Edits to a minibinder against a DUF5753 protein

The target is a DUF5753 domain-containing protein from Nocardiopsis, possibly a single domain of it. Its site spans helices, loops and short stretches of strand, mixing methionines and leucines with charged side chains.

Target sequence: MRAWQIEKTGSPLPPWAHDIALLEERARLIELISPHLVPGLLQCTEYMRLMMGRNLIPAADIARLVDARSRRLEALIANGLASVTAVFPAFAVDRLPTDVRREQAARLLELTDAGHVDVHLIMDEDTPIGLMGPLMMFHLREGGAISASEHNRGVIVHDEASDIGRLHHQIKAALGRSLPAAASRRFLEEVR

Starting binder, 64 residues: MIINPLGEEMTEEEARIFAKAFVDFMVDRYDNSDEEAYEALTEEEKKAVEKFPKWFLFLRSLFR

Computed backbone of the complex, before any changes:
Amino acid sequence: MRAWQIEKTGSPLPPWAHDIALLEERARLIELISPHLVPGLLQCTEYMRLMMGRNLIPAADIARLVDARSRRLEALIANGLASVTAVFPAFAVDRLPTDVRREQAARLLELTDAGHVDVHLIMDEDTPIGLMGPLMMFHLREGGAISASEHNRGVIVHDEASDIGRLHHQIKAALGRSLPAAASRRFLEEVR
Amino acid sequence: MIINPLGEEMTEEEARIFAKAFVDFMVDRYDNSDEEAYEALTEEEKKAVEKFPKWFLFLRSLFR
């Protein structure tokens, strides 16, 4: 049971705080940083198909997961999520096969134009060093913040003030190395 | 025989059952807890996931 369970650190938390999907549903704001990939909530359909196909998932099974995820962000926004800030490398979009790249860029532009997502791309020469996997910060409607990070043994959830502060500094550092939103938008328009 | 991206050997049948188990679990997770989604898997699916836990975690990371 360890392989699929979320590992936890810090103080006792309600059961829902160890469930990324439930954290998403309780969040007012989400901050996402990914060292290599377009963050999951922002992935277009063809991106998901590409990644699953490259990882031995048959097409019929891919269709089911794509259907389940394809409107997740819209559902969260409808349920009270105010905004998402996302920081990830430009190469996560630019180096995709042409058809997938265009759809992924178009999806990101659509989300930015709707006003709910703020995308900041990190150019190749500025990519963060030392991040092992996705880092997420959930700012909850009831107040406070909970962070989740990905590593080889699963997802770690962080709720202690010192851990939250440290992870927030990593997010700020990544933003500082990234393009401003307007420049990120122009990059996406060029690769679309 | 199939070798997954982590270098682990899987039979074709194991790979098929594992892929189904992964997708079943991930789809269920939007309405259910990790434990509920796991318990809803067949015994065959549970065995496949438990045999390749690193592969399962890797696949989950792609969609975070």

All structures and binding outcomes here are computed, and none is measured in the laboratory. Edited residues always belong to the binder.

Step 1 changes Trp55, which rests against target Asn55, to Tyr. The binder bearing this edit is predicted to bind less well than the starting design. The tyrosine hydrogen-bonds to that asparagine's backbone, which perhaps fails to repay the loss of the broader ring.

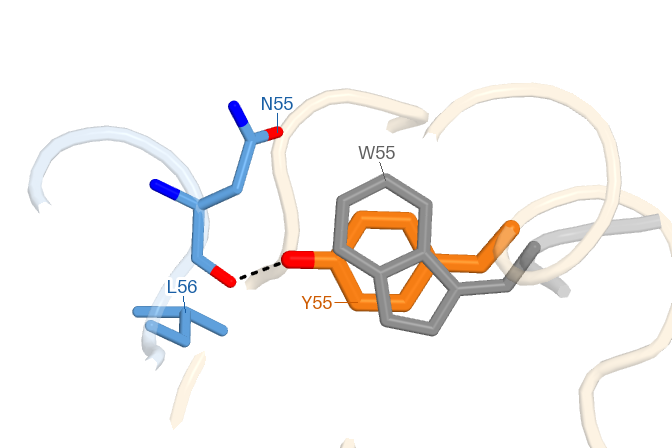
Trp55 to Tyr near target Asn55 and Leu56, with the old side chain gray, the new one orange and target residues blue. These views use one predicted model apiece and draw its polar contacts as dashes; the description keeps to bonds found in a majority of the models.

Step 2 combines Phe22 to Asp, Leu59 to Tyr and Leu62 to Phe. Phe22 grazes target Ile57 and Leu65, Leu59 meets target Asn55, and Leu62 contacts target Met51 and, by a backbone hydrogen bond, Gln43. Binding is expected to weaken greatly. No reliable complex emerges, and the edits cannot be judged separately.

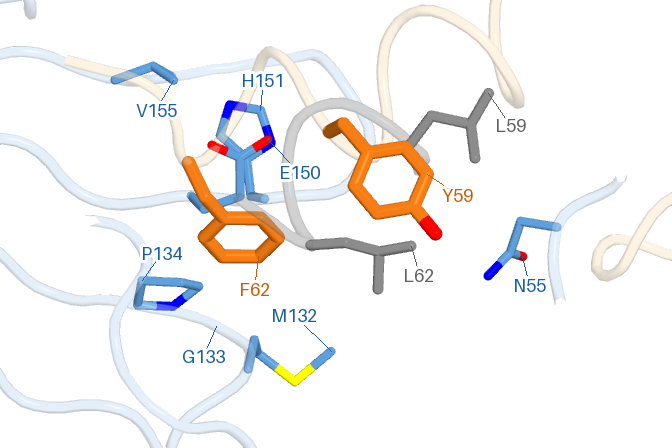
Leu62 to Phe and Leu59 to Tyr, overlaid on the earlier pose near target Asn55, Pro134 and Glu150.

Step 3 changes Leu57, beside target Arg153 and Gly154, to Phe. The computed change in binding is negligible, so the starting design stays. The ring also reaches target Trp4 and Asn152, but binder Phe25 loses Trp4, possibly offsetting the gain.

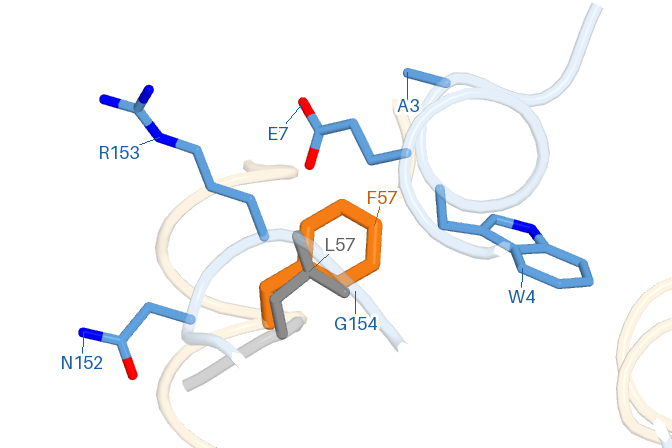
Leu57 to Phe near target Trp4, Asn152, Arg153 and Gly154.

Step 4 makes Val23 to Asp, Pro53 to Tyr and Leu62 to Phe. Val23 sits against target Asp61, Arg64 and Leu65, Pro53 against target Ala3, and Leu62 against target Met51. This binder is predicted to hold far less well, and its placement is uncertain. Charge repulsion near target Asp61 is one possible cause.

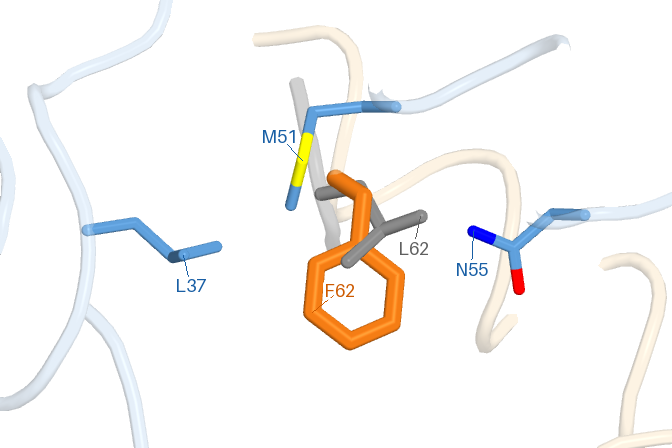
Leu62 to Phe, overlaid on the earlier pose near target Leu37, Met51 and Asn55.

Step 5 makes Tyr30 to Gln, Glu35 to Ile and Phe56 to Lys. Tyr30 lies along target Arg69 and Arg72, hydrogen-bonding to the former, while Phe56 and, marginally, Glu35 touch target Trp4. The edits are expected to weaken binding. Without a dependable pose, the cause remains open.

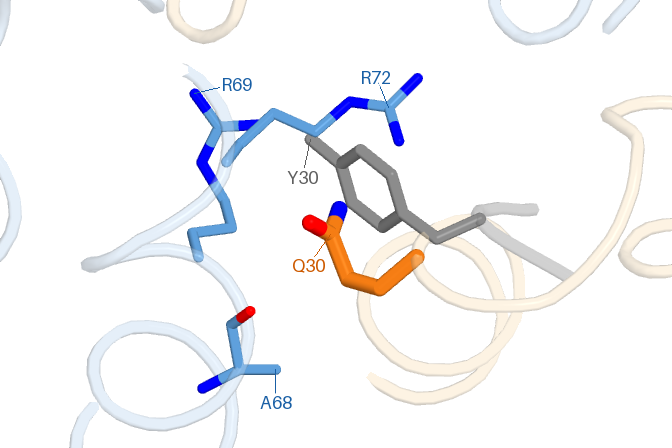
Tyr30 to Gln near target Ala68, Arg69 and Arg72.

Step 6 pairs Tyr38 to Trp with Arg64 to Ser. Tyr38 touches target Trp4. The binder's terminal Arg64 contacts target Pro134, Met136 and Val155, with a salt bridge to Glu150 and a backbone hydrogen bond to Gly40. Computed binding increases, making this the best design so far. Trp38 adds target Arg2, while Ser64 gives up the salt bridge but keeps the backbone bond and touches Pro134 and Glu150. A broader ring or a smaller terminal residue could each explain the gain.

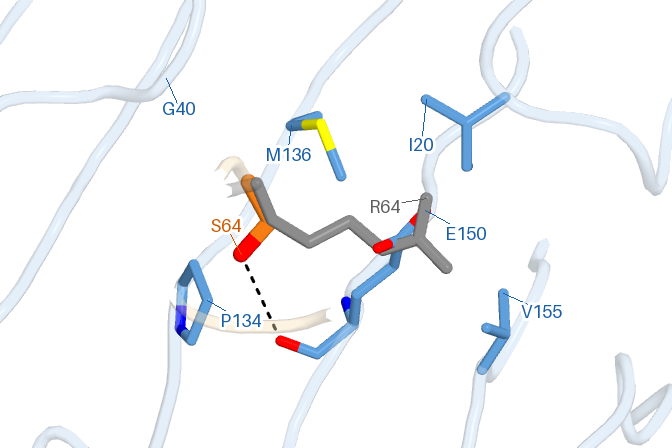
Arg64 to Ser near target Gly40, Pro134, Met136 and Glu150.

Step 7 combines Ala19 to Gly, Glu50 to Pro and Phe56 to His. Ala19 meets target Ile57, Glu50 brushes target Arg2, and Phe56 meets target Trp4. The variant is predicted to bind far more weakly than the best design so far and finds no clear position. Glycine and proline may both destabilize their helices.

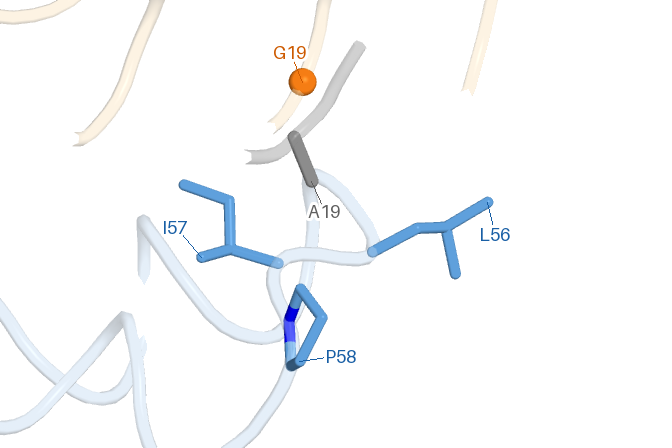
Ala19 to Gly near target Leu56, Ile57 and Pro58.

Step 8 makes Val23 to Ile, Leu57 to Asn and Phe63 to Gln. Val23 adjoins target Asp61, Arg64 and Leu65, Leu57 touches target Trp4 and Asn152 through Gly154, and Phe63 nestles against target Met48, Met52 and Arg69. Binding is expected to suffer greatly, and the pose is unresolved. Polar amides may be poor substitutes for these hydrophobic contacts.

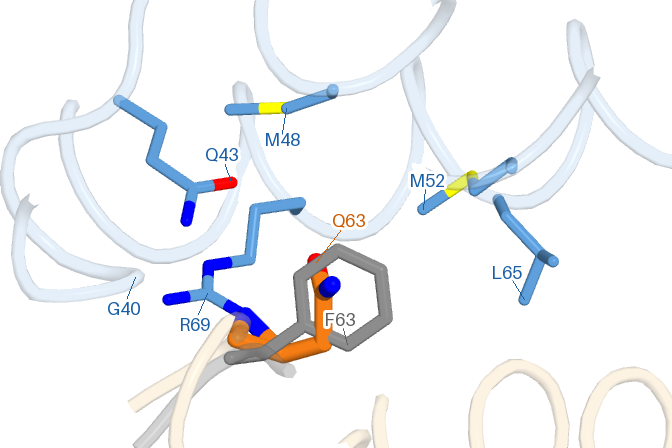
Phe63 to Gln near target Met48, Met52, Leu65 and Arg69.

Step 9 makes Pro5 to Gln, Asp24 to Phe and Phe63 to Val. Pro5 touches target Leu56, Asp24 forms a salt bridge with target Arg64, and Phe63 lies against the target methionines. Computed binding falls steeply, with no trustworthy placement. Losing the charge pair or underfilling the methionine patch could be responsible.

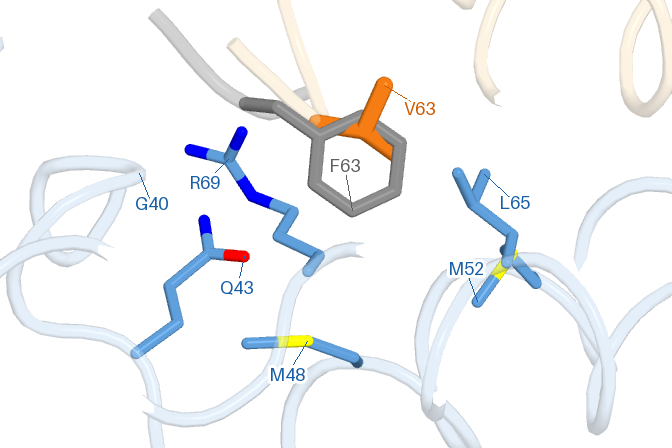
Phe63 to Val, overlaid on the earlier pose near target Met48, Met52 and Leu65.

Step 10 changes Phe58, in slight contact with target Asn55, to Tyr. This binder is predicted to hold about as well as the best design so far, and the edit is not kept. The tyrosine is equally peripheral, so its hydroxyl probably has little to engage.

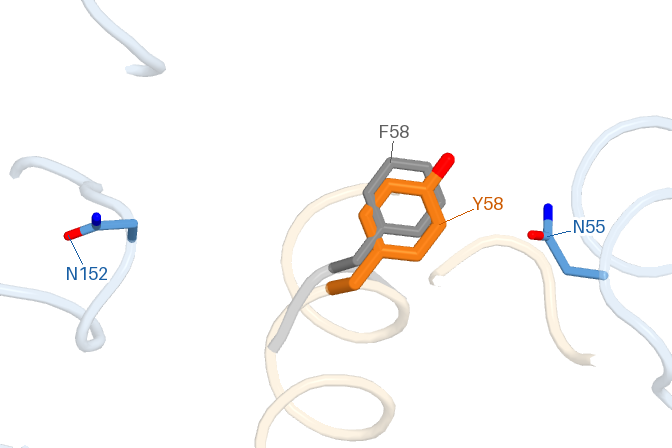
Phe58 to Tyr near target Asn55 and Asn152.

Step 11 pairs Val23 to Trp with Lys54 to Glu. Val23 fits against target Asp61, Arg64 and Leu65, whereas Lys54 has no persistent partner. The pair is expected to weaken binding greatly. No reliable complex forms; tryptophan may crowd the target helix, though its effect is not isolated.

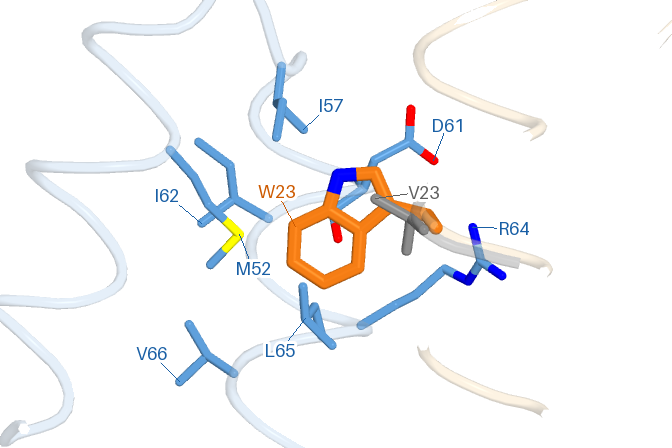
Val23 to Trp, overlaid on the earlier pose near target Asp61, Arg64 and Leu65.

Step 12 changes Asp24, the salt-bridge partner of target Arg64, to Trp. The computed result is a large decrease in binding. Tryptophan still touches the arginine but cannot pair with its charge, and binder Glu39 also loses a salt bridge to target Arg2. Position 24 appears to need its negative charge.

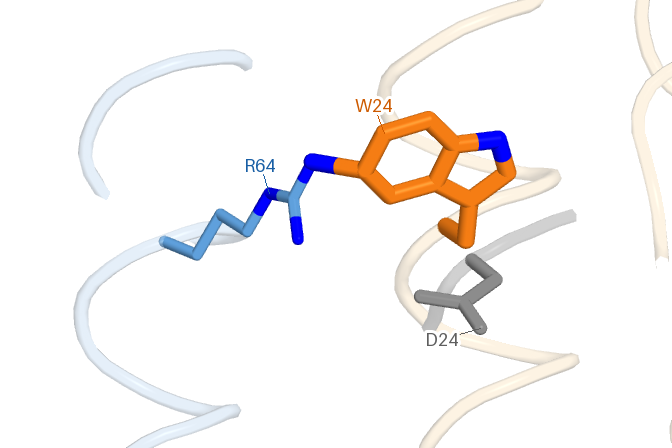
Asp24 to Trp beside target Arg64.

Step 13 pairs Ala19 to Trp with Tyr30 to Phe. Ala19 touches target Ile57, and Tyr30 lies over target Ala68, Arg69 and Arg72, hydrogen-bonding to Arg69. The variant is predicted to bind far less well, in no definite orientation. Added bulk at 19 or the missing hydroxyl at 30 may be the cause.

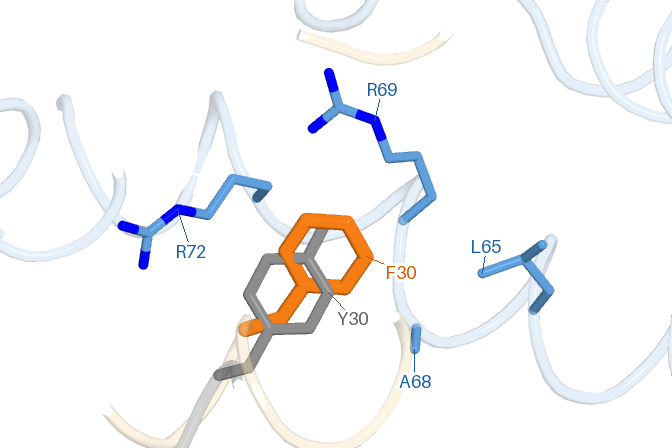
Tyr30 to Phe near target Leu65, Ala68, Arg69 and Arg72.

Step 14 changes only Tyr30, beside those same target arginines, to Asp. The edit is expected to strengthen binding greatly and gives the new best design so far. Asp30 forms salt bridges with target Arg69 and Arg72, plus a backbone hydrogen bond to Arg72, although binder Phe63 loses its backbone bond to Arg69. The paired arginines likely favor a negative charge, which tyrosine, glutamine and phenylalanine all lack.

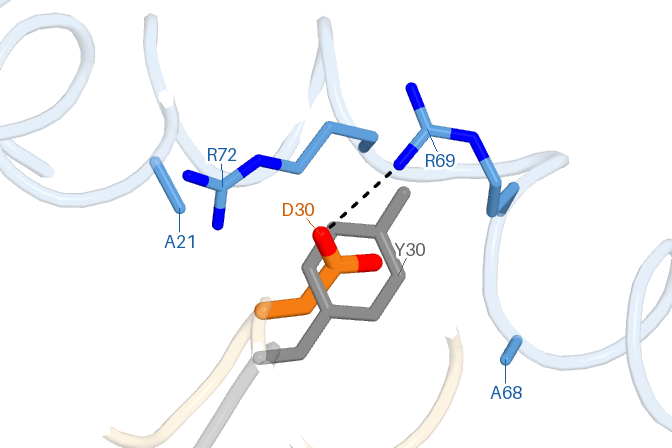
Tyr30 to Asp near target Ala21, Ala68, Arg69 and Arg72.

Step 15 makes Trp38 to Tyr and Leu57 to Phe. Trp38 now has no lasting target contact, and Leu57 touches target Asn152 and Arg153. Computed binding decreases. Tyr38 likewise finds no partner, while Phe57 trades Asn152 for target Trp4 and Gly154. These contacts do not explain the loss.

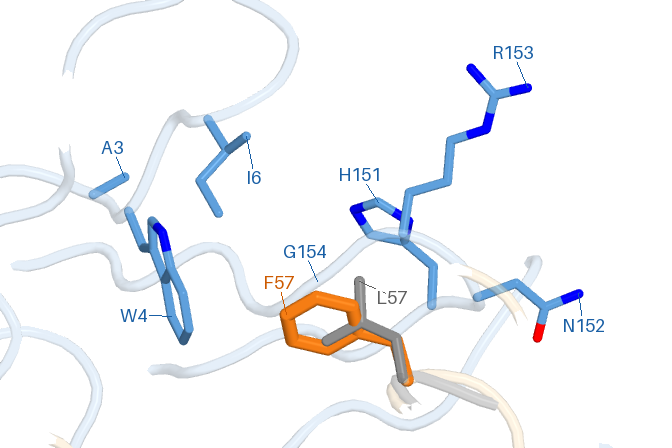
Leu57 to Phe near target Trp4, Asn152, Arg153 and Gly154.

Step 16 repeats Trp38 to Tyr and Leu57 to Phe and adds Asn32 to Ser, at a loop position with no regular target contact. This binder is predicted to hold better than the best design so far, and all three edits are kept. Ser32 skims target Leu22, and Phe57 covers target Asn152 through Gly154. Binder Arg29 gains target Ala21, and binder Glu35 gains a backbone hydrogen bond to target Asp19. Only the serine separates this variant from that of step 15, so in this setting it makes the difference, perhaps by letting the loop settle nearer the target.

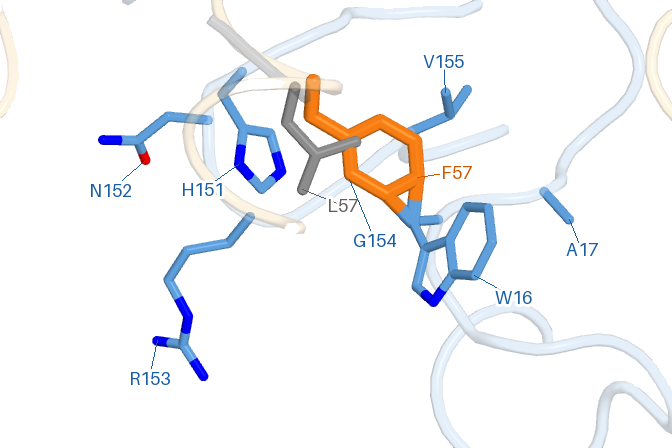
Leu57 to Phe near target His151, Asn152, Arg153 and Gly154.

Step 17 changes Arg29 to Lys. The arginine touches target Ala21 and forms a salt bridge with target Glu24, but lies close to the like-charged target Arg69. Binding is expected to stay about the same, and the edit is dropped. Lysine loses the favorable contacts while remaining near Arg69, suggesting that they contribute little.

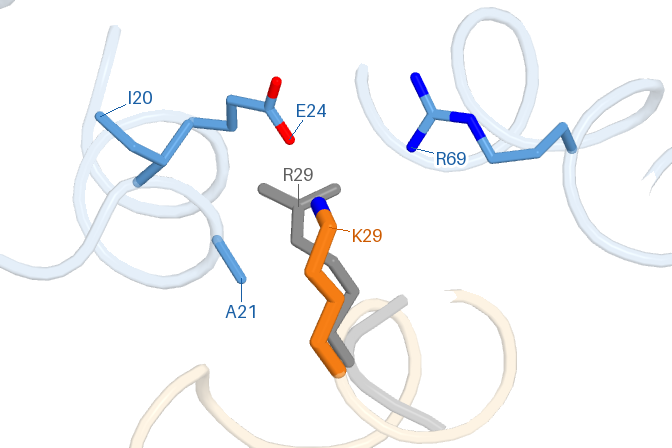
Arg29 to Lys near target Ala21, Glu24 and Arg69.

The best design overall comes from step 16, with a confidently modelled interface and far better predicted binding than the start. It carries Tyr30 to Asp, Asn32 to Ser, Leu57 to Phe and Arg64 to Ser, with position 38 back at tyrosine.

Final binder: MIINPLGEEMTEEEARIFAKAFVDFMVDRDDSSDEEAYEALTEEEKKAVEKFPKWFFFLRSLFS

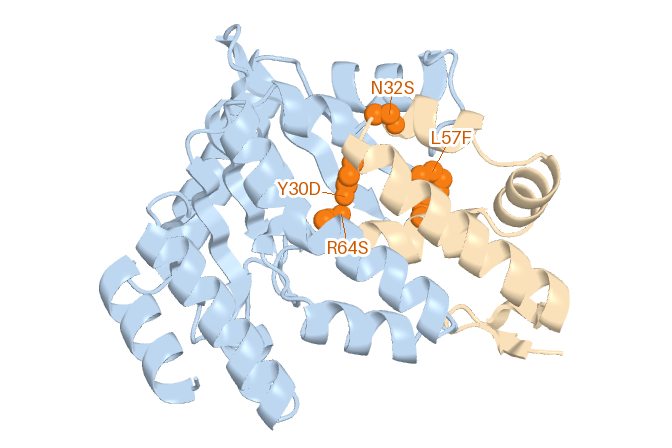
The final complex, with the target pale blue, the binder pale orange and side chains that differ from the start as orange spheres.

Most clearly, the predictions favor acidic side chains on the binder's first helix, with Asp24 facing target Arg64 and Asp30 facing target Arg69 and Arg72. Aromatic rings do worse at both positions. At the binder's C-terminal end, they favor Trp55 over tyrosine against target Asn55, and accept a small Ser64 whose backbone bonds to target Gly40. Ser32 helps in the loop when Tyr38 and Phe57 are present, while positions 29 and 58 tolerate conservative swaps.

The predictions also favor keeping binder Ala19 and Val23 compact against target Ile57 and Leu65, and Leu62 and Phe63 hydrophobic against target Met48, Met51 and Met52. That evidence is less direct, because these positions change only in combination with others. Every such combination is predicted to bind far worse, which argues for avoiding bulk or charge at 23 and small or polar side chains at 63.